The target is a SnoaL-like protein from Streptomyces.

Target sequence: MVAKFVRAWESADLDALVALLPDDVFMSMPPTPFEYQGRDVVARCCAGIFRADRRFDLIPTRANGQPAFGAYLHSPNGISLGTGRYVLTLTGDRICAMQC

Starting binder: SNLIELDYASLGEKGKEISLTYIVKEEDVDDFIDEYFDMQVDMVEEAYEDNPKLVKKLKKTIKKEFKEFEKQLKKQVKELNN

Structure prediction before any mutation:
């Protein structure tokens, strides 16, 4: 399931991402205080992240009990830009929360 | 160019402290802040495209939070270069 998330994110495949989300998923993206609640809202958030042809590499990092990734944005100049760490909260085979 | 560790802290909802760590190249900090800001704007525009008044309000909040975000991150960069 984590491998499915990585493949979907790195390919900006919204349909594959949505398949991993329960109806009550939420997403947060500090420093702003917003929580994006619900599958449709979170899917639209992901569409926003993938605007401007943004593409990422996700590199596994250390996490105490949670899947976590460094997210690196592809640059037009060929150098990846680190954009923070994603932390996932899992429930069974679904992702119930994402902190990006 | 070396990776540096930058920390951000703020009071979250109901005074709960938020503490985050970002690992970026020192020379990329300005580009990181700009791109991360643009991503958050793009997110609210897509999430709430049917509610332009809400989008406008959320963009103001993003701008406000990113002023403090930029201030804290650039202060740390300056301290590394003293």

Every structure and outcome here is a computed prediction, and no binding was measured.

## Variant 1: E65D

Glu65, in the binder's second helix, rests against target Thr32 and Pro33. Would ordering E65D give you a better binder?

Prediction: No, an equivalent binder. The shorter aspartate reaches only Thr32, so the Pro33 contact seems dispensable. The parent sequence, meaning the best design so far, stays unchanged.

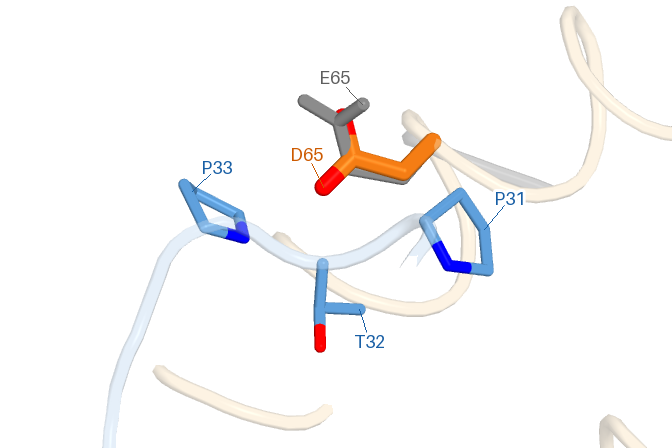
E65D beside target Pro31, Thr32 and Pro33, with the old side chain gray, the new one orange and target residues blue. Here and below, any dashes link polar atoms that lie close in one sampled model; some don't hold up in repeat predictions, and the text doesn't count them.

## Variant 2: Y48M

Tyr48, in the binder's first helix, touches target Tyr36 and Val41. With Y48M, would the binder hold on more firmly?

Prediction: No, about as firmly as before. Methionine loses Val41 but still covers target Tyr36, which may be enough nonpolar contact here.

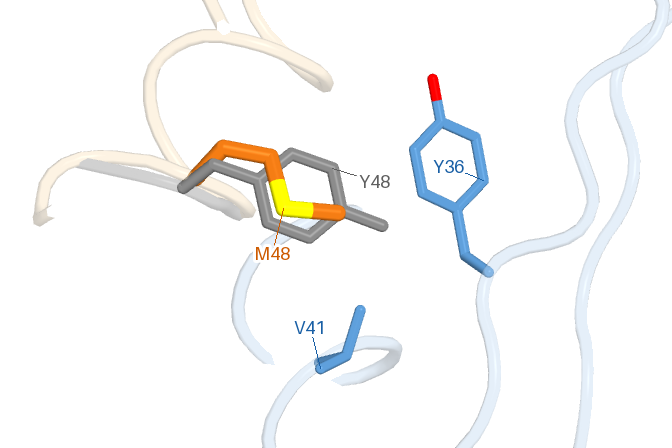
Y48M with target Tyr36 and Val41.

## Variant 3: D42P

Binder Asp42, in the first helix, lies against target Gly48 and forms salt bridges with Arg51 and Arg54. How does D42P rate for binding?

Prediction: Neutral, most likely. Proline loses both bridges but still touches Gly48 and Arg51, and its backbone hydrogen bonds to Arg51. Proline usually strains a helix, so the new bond may partly compensate.

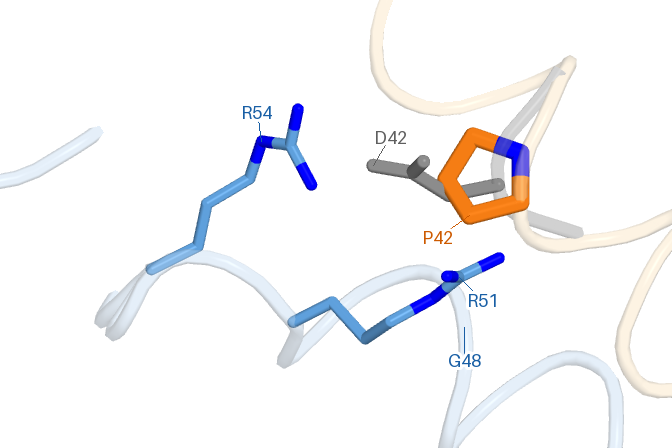
D42P with target Gly48, Arg51 and Arg54.

## Variant 4: K25P

Lys25, on the binder's second strand, only grazes target Ile79. Does K25P weaken or strengthen the grip?

Prediction: It strengthens it, and K25P enters the parent sequence. Proline settles against Ile79, binder Val24 meets target Leu81, and binder Ile23 forms a backbone hydrogen bond with target Gly82, though some other contacts lapse. The rigid ring may hold this strand in a shape suited to pairing with the target's.

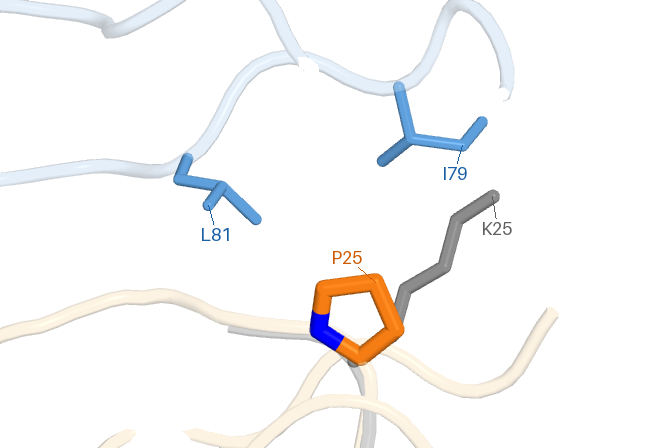
K25P near target Ile79 and Leu81, with the old binder overlaid on the new pose.

## Variant 5: L3F

Leu3, on the binder's first strand, has no consistent contact with the target. How would L3F change the interaction?

Prediction: It would weaken it, so leucine stays. Phenylalanine makes no lasting contact either, and the binder's second strand loses contacts with target Ile79, Leu81 and Gly82. The larger ring may act indirectly, by disturbing the binder's own packing.

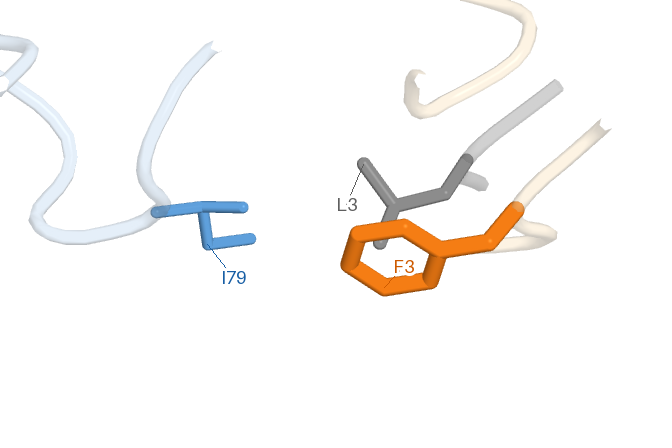
L3F, shown with target Ile79.

## Variant 6: F69R

Phe69, in the binder's second helix, leans on target Pro31. Would ordering F69R get you a better binder?

Prediction: No, a worse binder. Arginine still reaches Pro31, but binder Tyr8 and Leu20 lose target Pro31 and Pro30, respectively. An aromatic ring probably suits this nonpolar proline patch better than a flexible, charged chain.

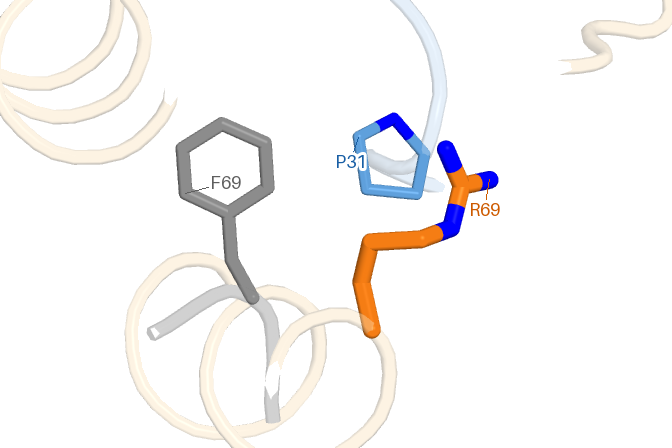
F69R beside target Pro31.

## Variant 7: D28H and I62V

Binder Asp28, in a loop, hydrogen bonds to target Asn77, while binder Ile62, in the second helix, touches target Thr32 and Phe34. With D28H and I62V together, would the binder hold on more firmly?

Prediction: Yes, more firmly, and both replacements join the parent sequence. Histidine rests on target Ile79, and valine keeps both of isoleucine's partners. Either new loop packing or an easier helix fit could help, but neither replacement is tested alone.

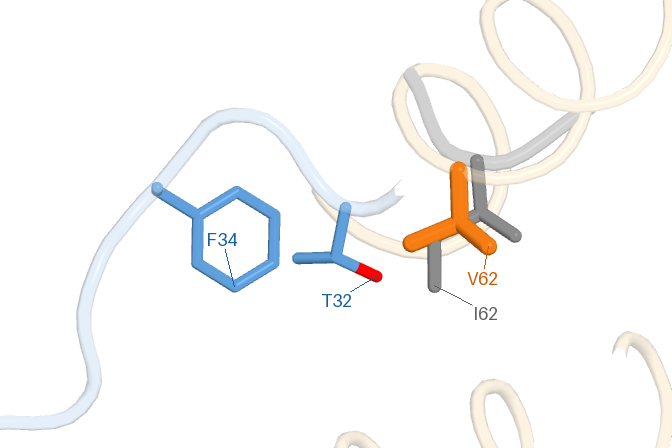
I62V with target Thr32 and Phe34.

## Variant 8: F32L

Phe32, in the binder's first helix, spans target Leu81 and Thr83. How would you rate F32L for binding?

Prediction: Harmful, most likely. Leucine reaches only Leu81, suggesting that it takes the broader ring to cover this stretch of target strand. Phenylalanine stays.

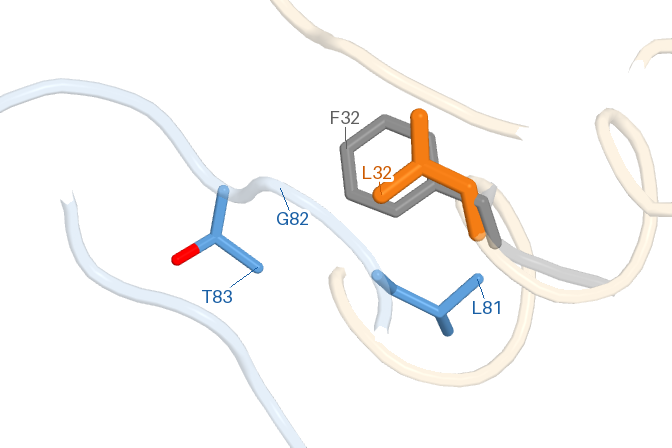
F32L with target Leu81, Gly82 and Thr83.

## Variant 9: E35R

Binder Glu35, in the first helix, touches target Leu73. Does E35R loosen or tighten the grip?

Prediction: Neither, the grip is essentially unchanged. Arginine keeps Leu73 and adds hydrogen bonds to target Ser75 and the His74 backbone. Such bonds compete with water, which may be why they bring no clear gain.

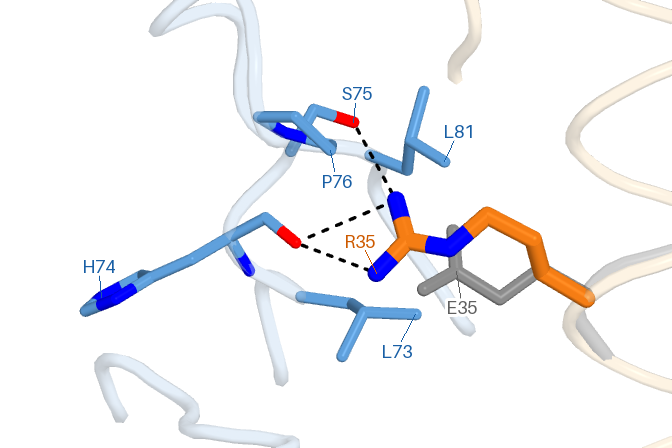
E35R among target Leu73, His74, Ser75, Pro76 and Leu81.

## Variant 10: M39E

Met39, in the binder's first helix, nestles among target Met29, Ile49 and Arg54. What would M39E do to the interaction?

Prediction: It would weaken it greatly. Glutamate touches the same three residues but forms no salt bridge with Arg54. The likely cost is stripping water from a charge to place it beside nonpolar side chains.

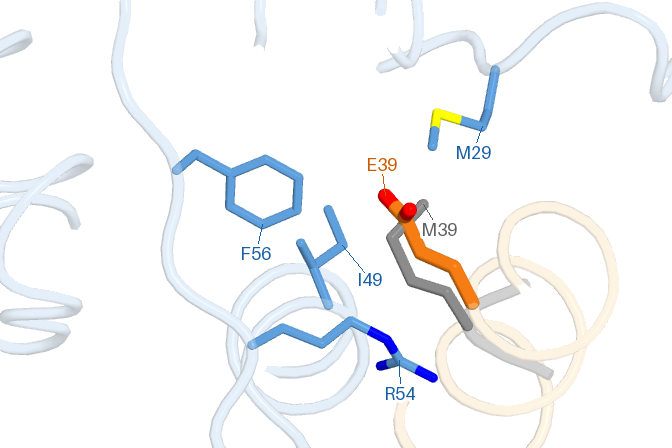
M39E among target Met29, Ile49, Arg54 and Phe56.

## Variant 11: D31N

Asp31, in the binder's first helix, just brushes target Asn77. Would D31N be a better binder to order?

Prediction: No, an equivalent one. Asparagine only skims target Ser75 and Ile79, so this position is probably too peripheral for its charge to matter.

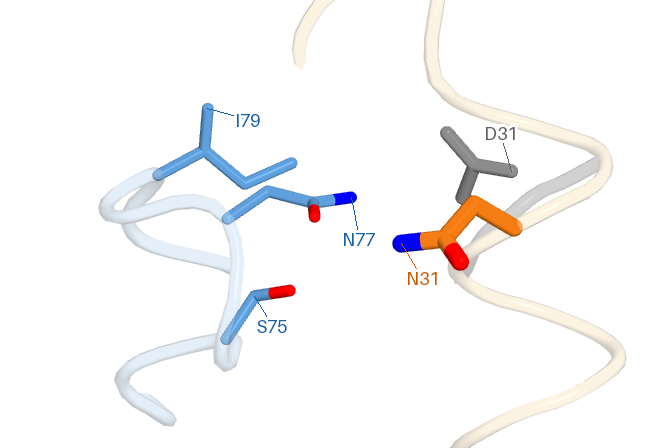
D31N near target Ser75, Asn77 and Ile79.

## Variant 12: H28Y

The binder's loop residue His28 sits against target Ile79. Would H28Y give a firmer hold?

Prediction: No, about as firm as before, and histidine stays. Tyrosine keeps Ile79 and also touches target Asn77. Either ring seems to supply adequate packing.

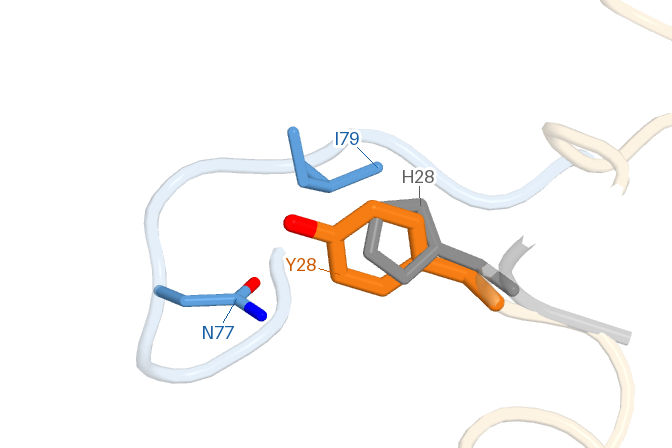
H28Y with target Asn77 and Ile79.

## Variant 13: L20Q

Leu20, on the binder's second strand, contacts target Pro30. How does L20Q rate as a change to binding?

Prediction: Beneficial, most likely, and it is carried into the parent sequence. Glutamine keeps Pro30, adds target Gly84, and hydrogen bonds to the backbones of target Arg85 and Cys100. Its amide plausibly satisfies polar groups that leucine cannot. Elsewhere, binder Glu13 pairs backbones with target Pro33, and binder Lys16 forms a salt bridge with target Glu35.

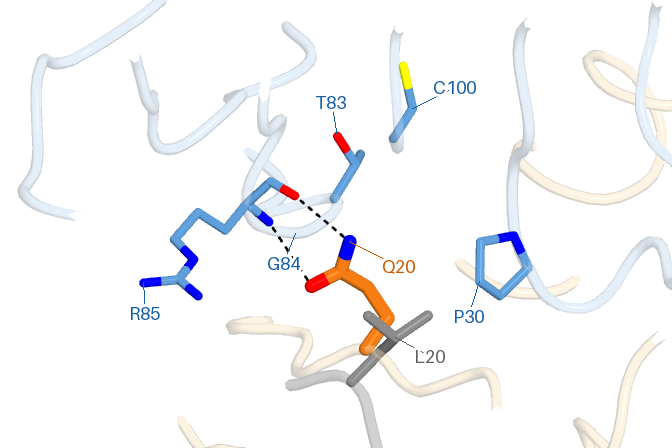
L20Q among target Pro30, Thr83, Gly84, Arg85 and Cys100.

## Variant 14: G12K and E35D

Gly12, on the binder's first strand, grazes target Pro33, and binder Glu35 now only brushes target Arg54 and Leu73. Do G12K and E35D together weaken or strengthen the grip?

Prediction: They weaken it greatly, and neither is kept. Lysine finds no stable partner, aspartate hardly reaches Arg54, and the first strand loses contacts with target Pro30, Pro31 and Pro33. Lysine may displace that strand, or aspartate may unsettle the helix, but their effects cannot be separated.

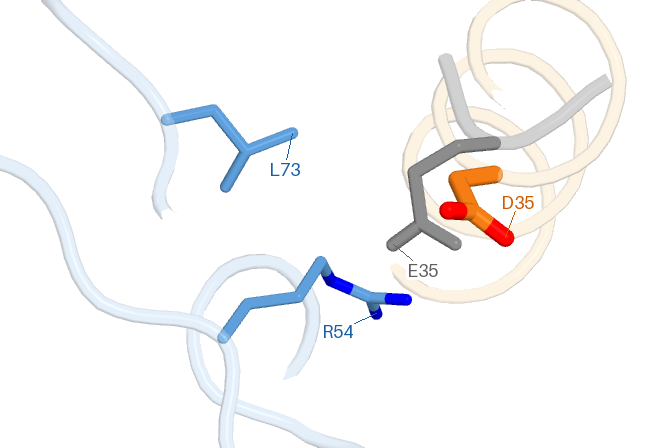
E35D near target Arg54 and Leu73.

## Variant 15: E46R

Glu46, in the binder's first helix, touches target Arg44 and Gly48 and forms a salt bridge with Arg51. How would E46R change the interaction?

Prediction: It likely wouldn't change it. Arginine retains only Gly48, and binder Glu45 and Asp50 lose their salt bridges too. These charge pairs apparently contribute little overall.

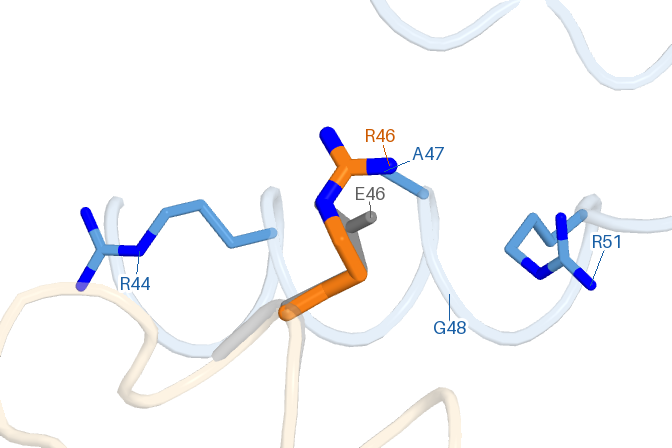
E46R with target Arg44, Ala47, Gly48 and Arg51.

## Variant 16: I18L

Ile18, on the binder's second strand, rests on target Pro30. Would ordering I18L improve on the parent sequence?

Prediction: No, it gives a worse binder. Leucine has no sustained target contact, and binder Tyr8 loses target Pro30 and Pro31. Isoleucine branches at its beta carbon, a shape that favors strands, so losing that branch may shift the sheet.

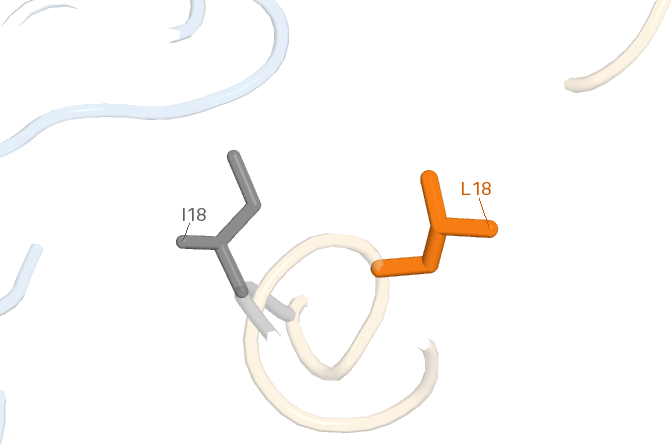
I18L, with the old binder overlaid on the new pose and no target residue near enough to draw.

## Variant 17: I18V

The parent sequence still has Ile18 against target Pro30. With I18V, would the binder hold on more firmly?

Prediction: No, about as firmly as before. Valine is also beta-branched and keeps the Pro30 contact, which suggests that shape matters more than size here.

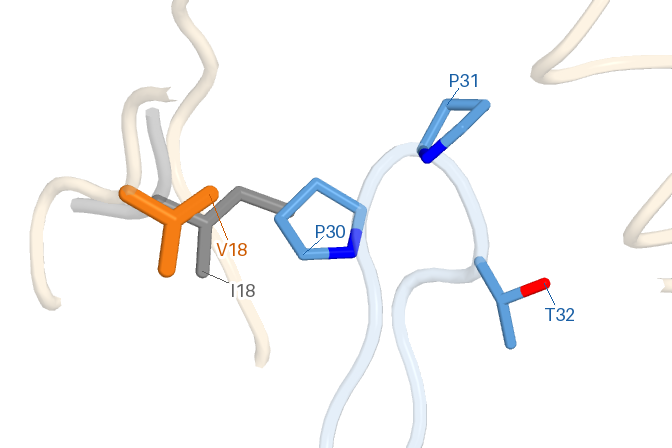
I18V with target Pro30, Pro31 and Thr32.

## Variant 18: I23N

Ile23, on the binder's second strand, shares a backbone hydrogen bond with target Gly82. Does I23N weaken or strengthen the grip?

Prediction: It weakens it. Asparagine preserves that bond, but binder Glu13 loses target Pro33. The local contacts do not explain the result, though asparagine's poorer fit to strands might.

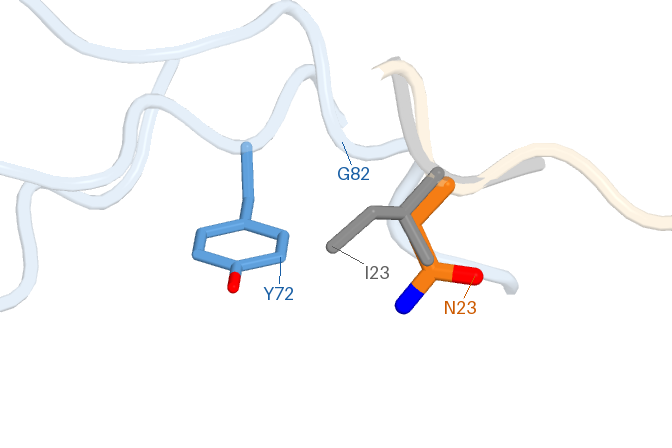
I23N with target Tyr72 and Gly82.

## Variant 19: E46G

Binder Glu46 still lies against target Arg44 and Gly48, with its salt bridge to Arg51. How would E46G alter the interaction?

Prediction: It likely wouldn't alter it, so glutamate stays. Glycine gives up those side-chain contacts, while its backbone hydrogen bonds to Arg44. As with E46R, the negative charge appears optional.

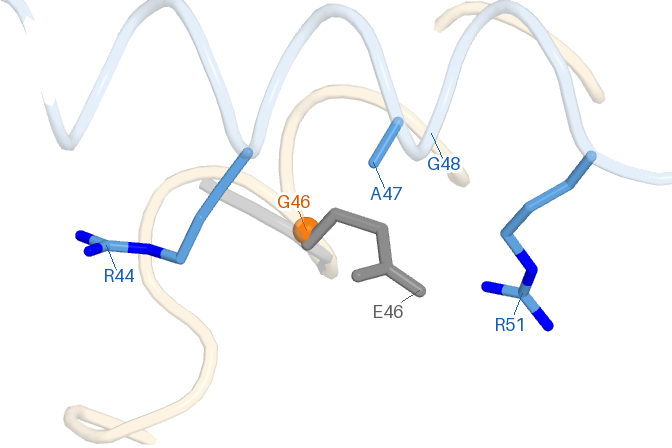
E46G with target Arg44, Ala47, Gly48 and Arg51.

## What this target wants

The best design is variant 13, which carries L20Q, K25P, D28H and I62V and is predicted to be a far better binder than the start.

Final sequence: SNLIELDYASLGEKGKEISQTYIVPEEHVDDFIDEYFDMQVDMVEEAYEDNPKLVKKLKKTVKKEFKEFEKQLKKQVKELNN

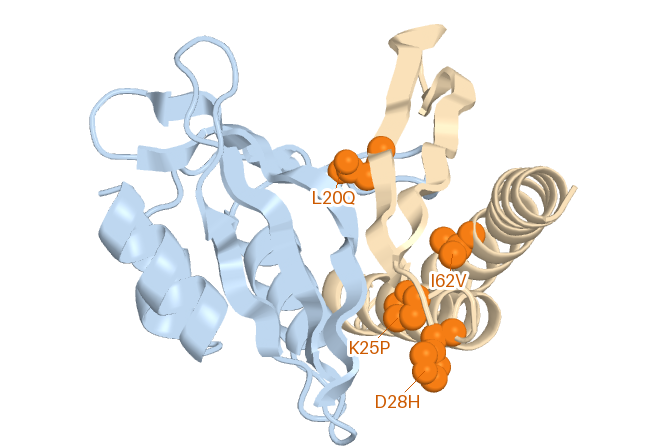
The whole final complex, with the target pale blue, the binder pale orange and side chains that differ from the start as orange spheres.

The predictions favor nonpolar anchors on the binder's helices: Met39 against target Met29 and Ile49, aromatic Phe32 against target Leu81, and aromatic Phe69 against target Pro31. On the binder's second strand, they favor a beta-branched residue at 18, glutamine at 20 to bond with the target's backbone, isoleucine at 23 and proline at 25. A ring at 28 and valine at 62 are supported only as a pair.

Binder positions 31, 42, 46, 48 and 65 tolerate the replacements tried, with no predicted gain. The modelled outcomes argue against a negative charge at 39, arginine at 69, a bulky ring at 3, leucine at 18 or 32, asparagine at 23, and G12K combined with E35D. Overall, they favor preserving nonpolar packing and strand shape over tuning salt bridges.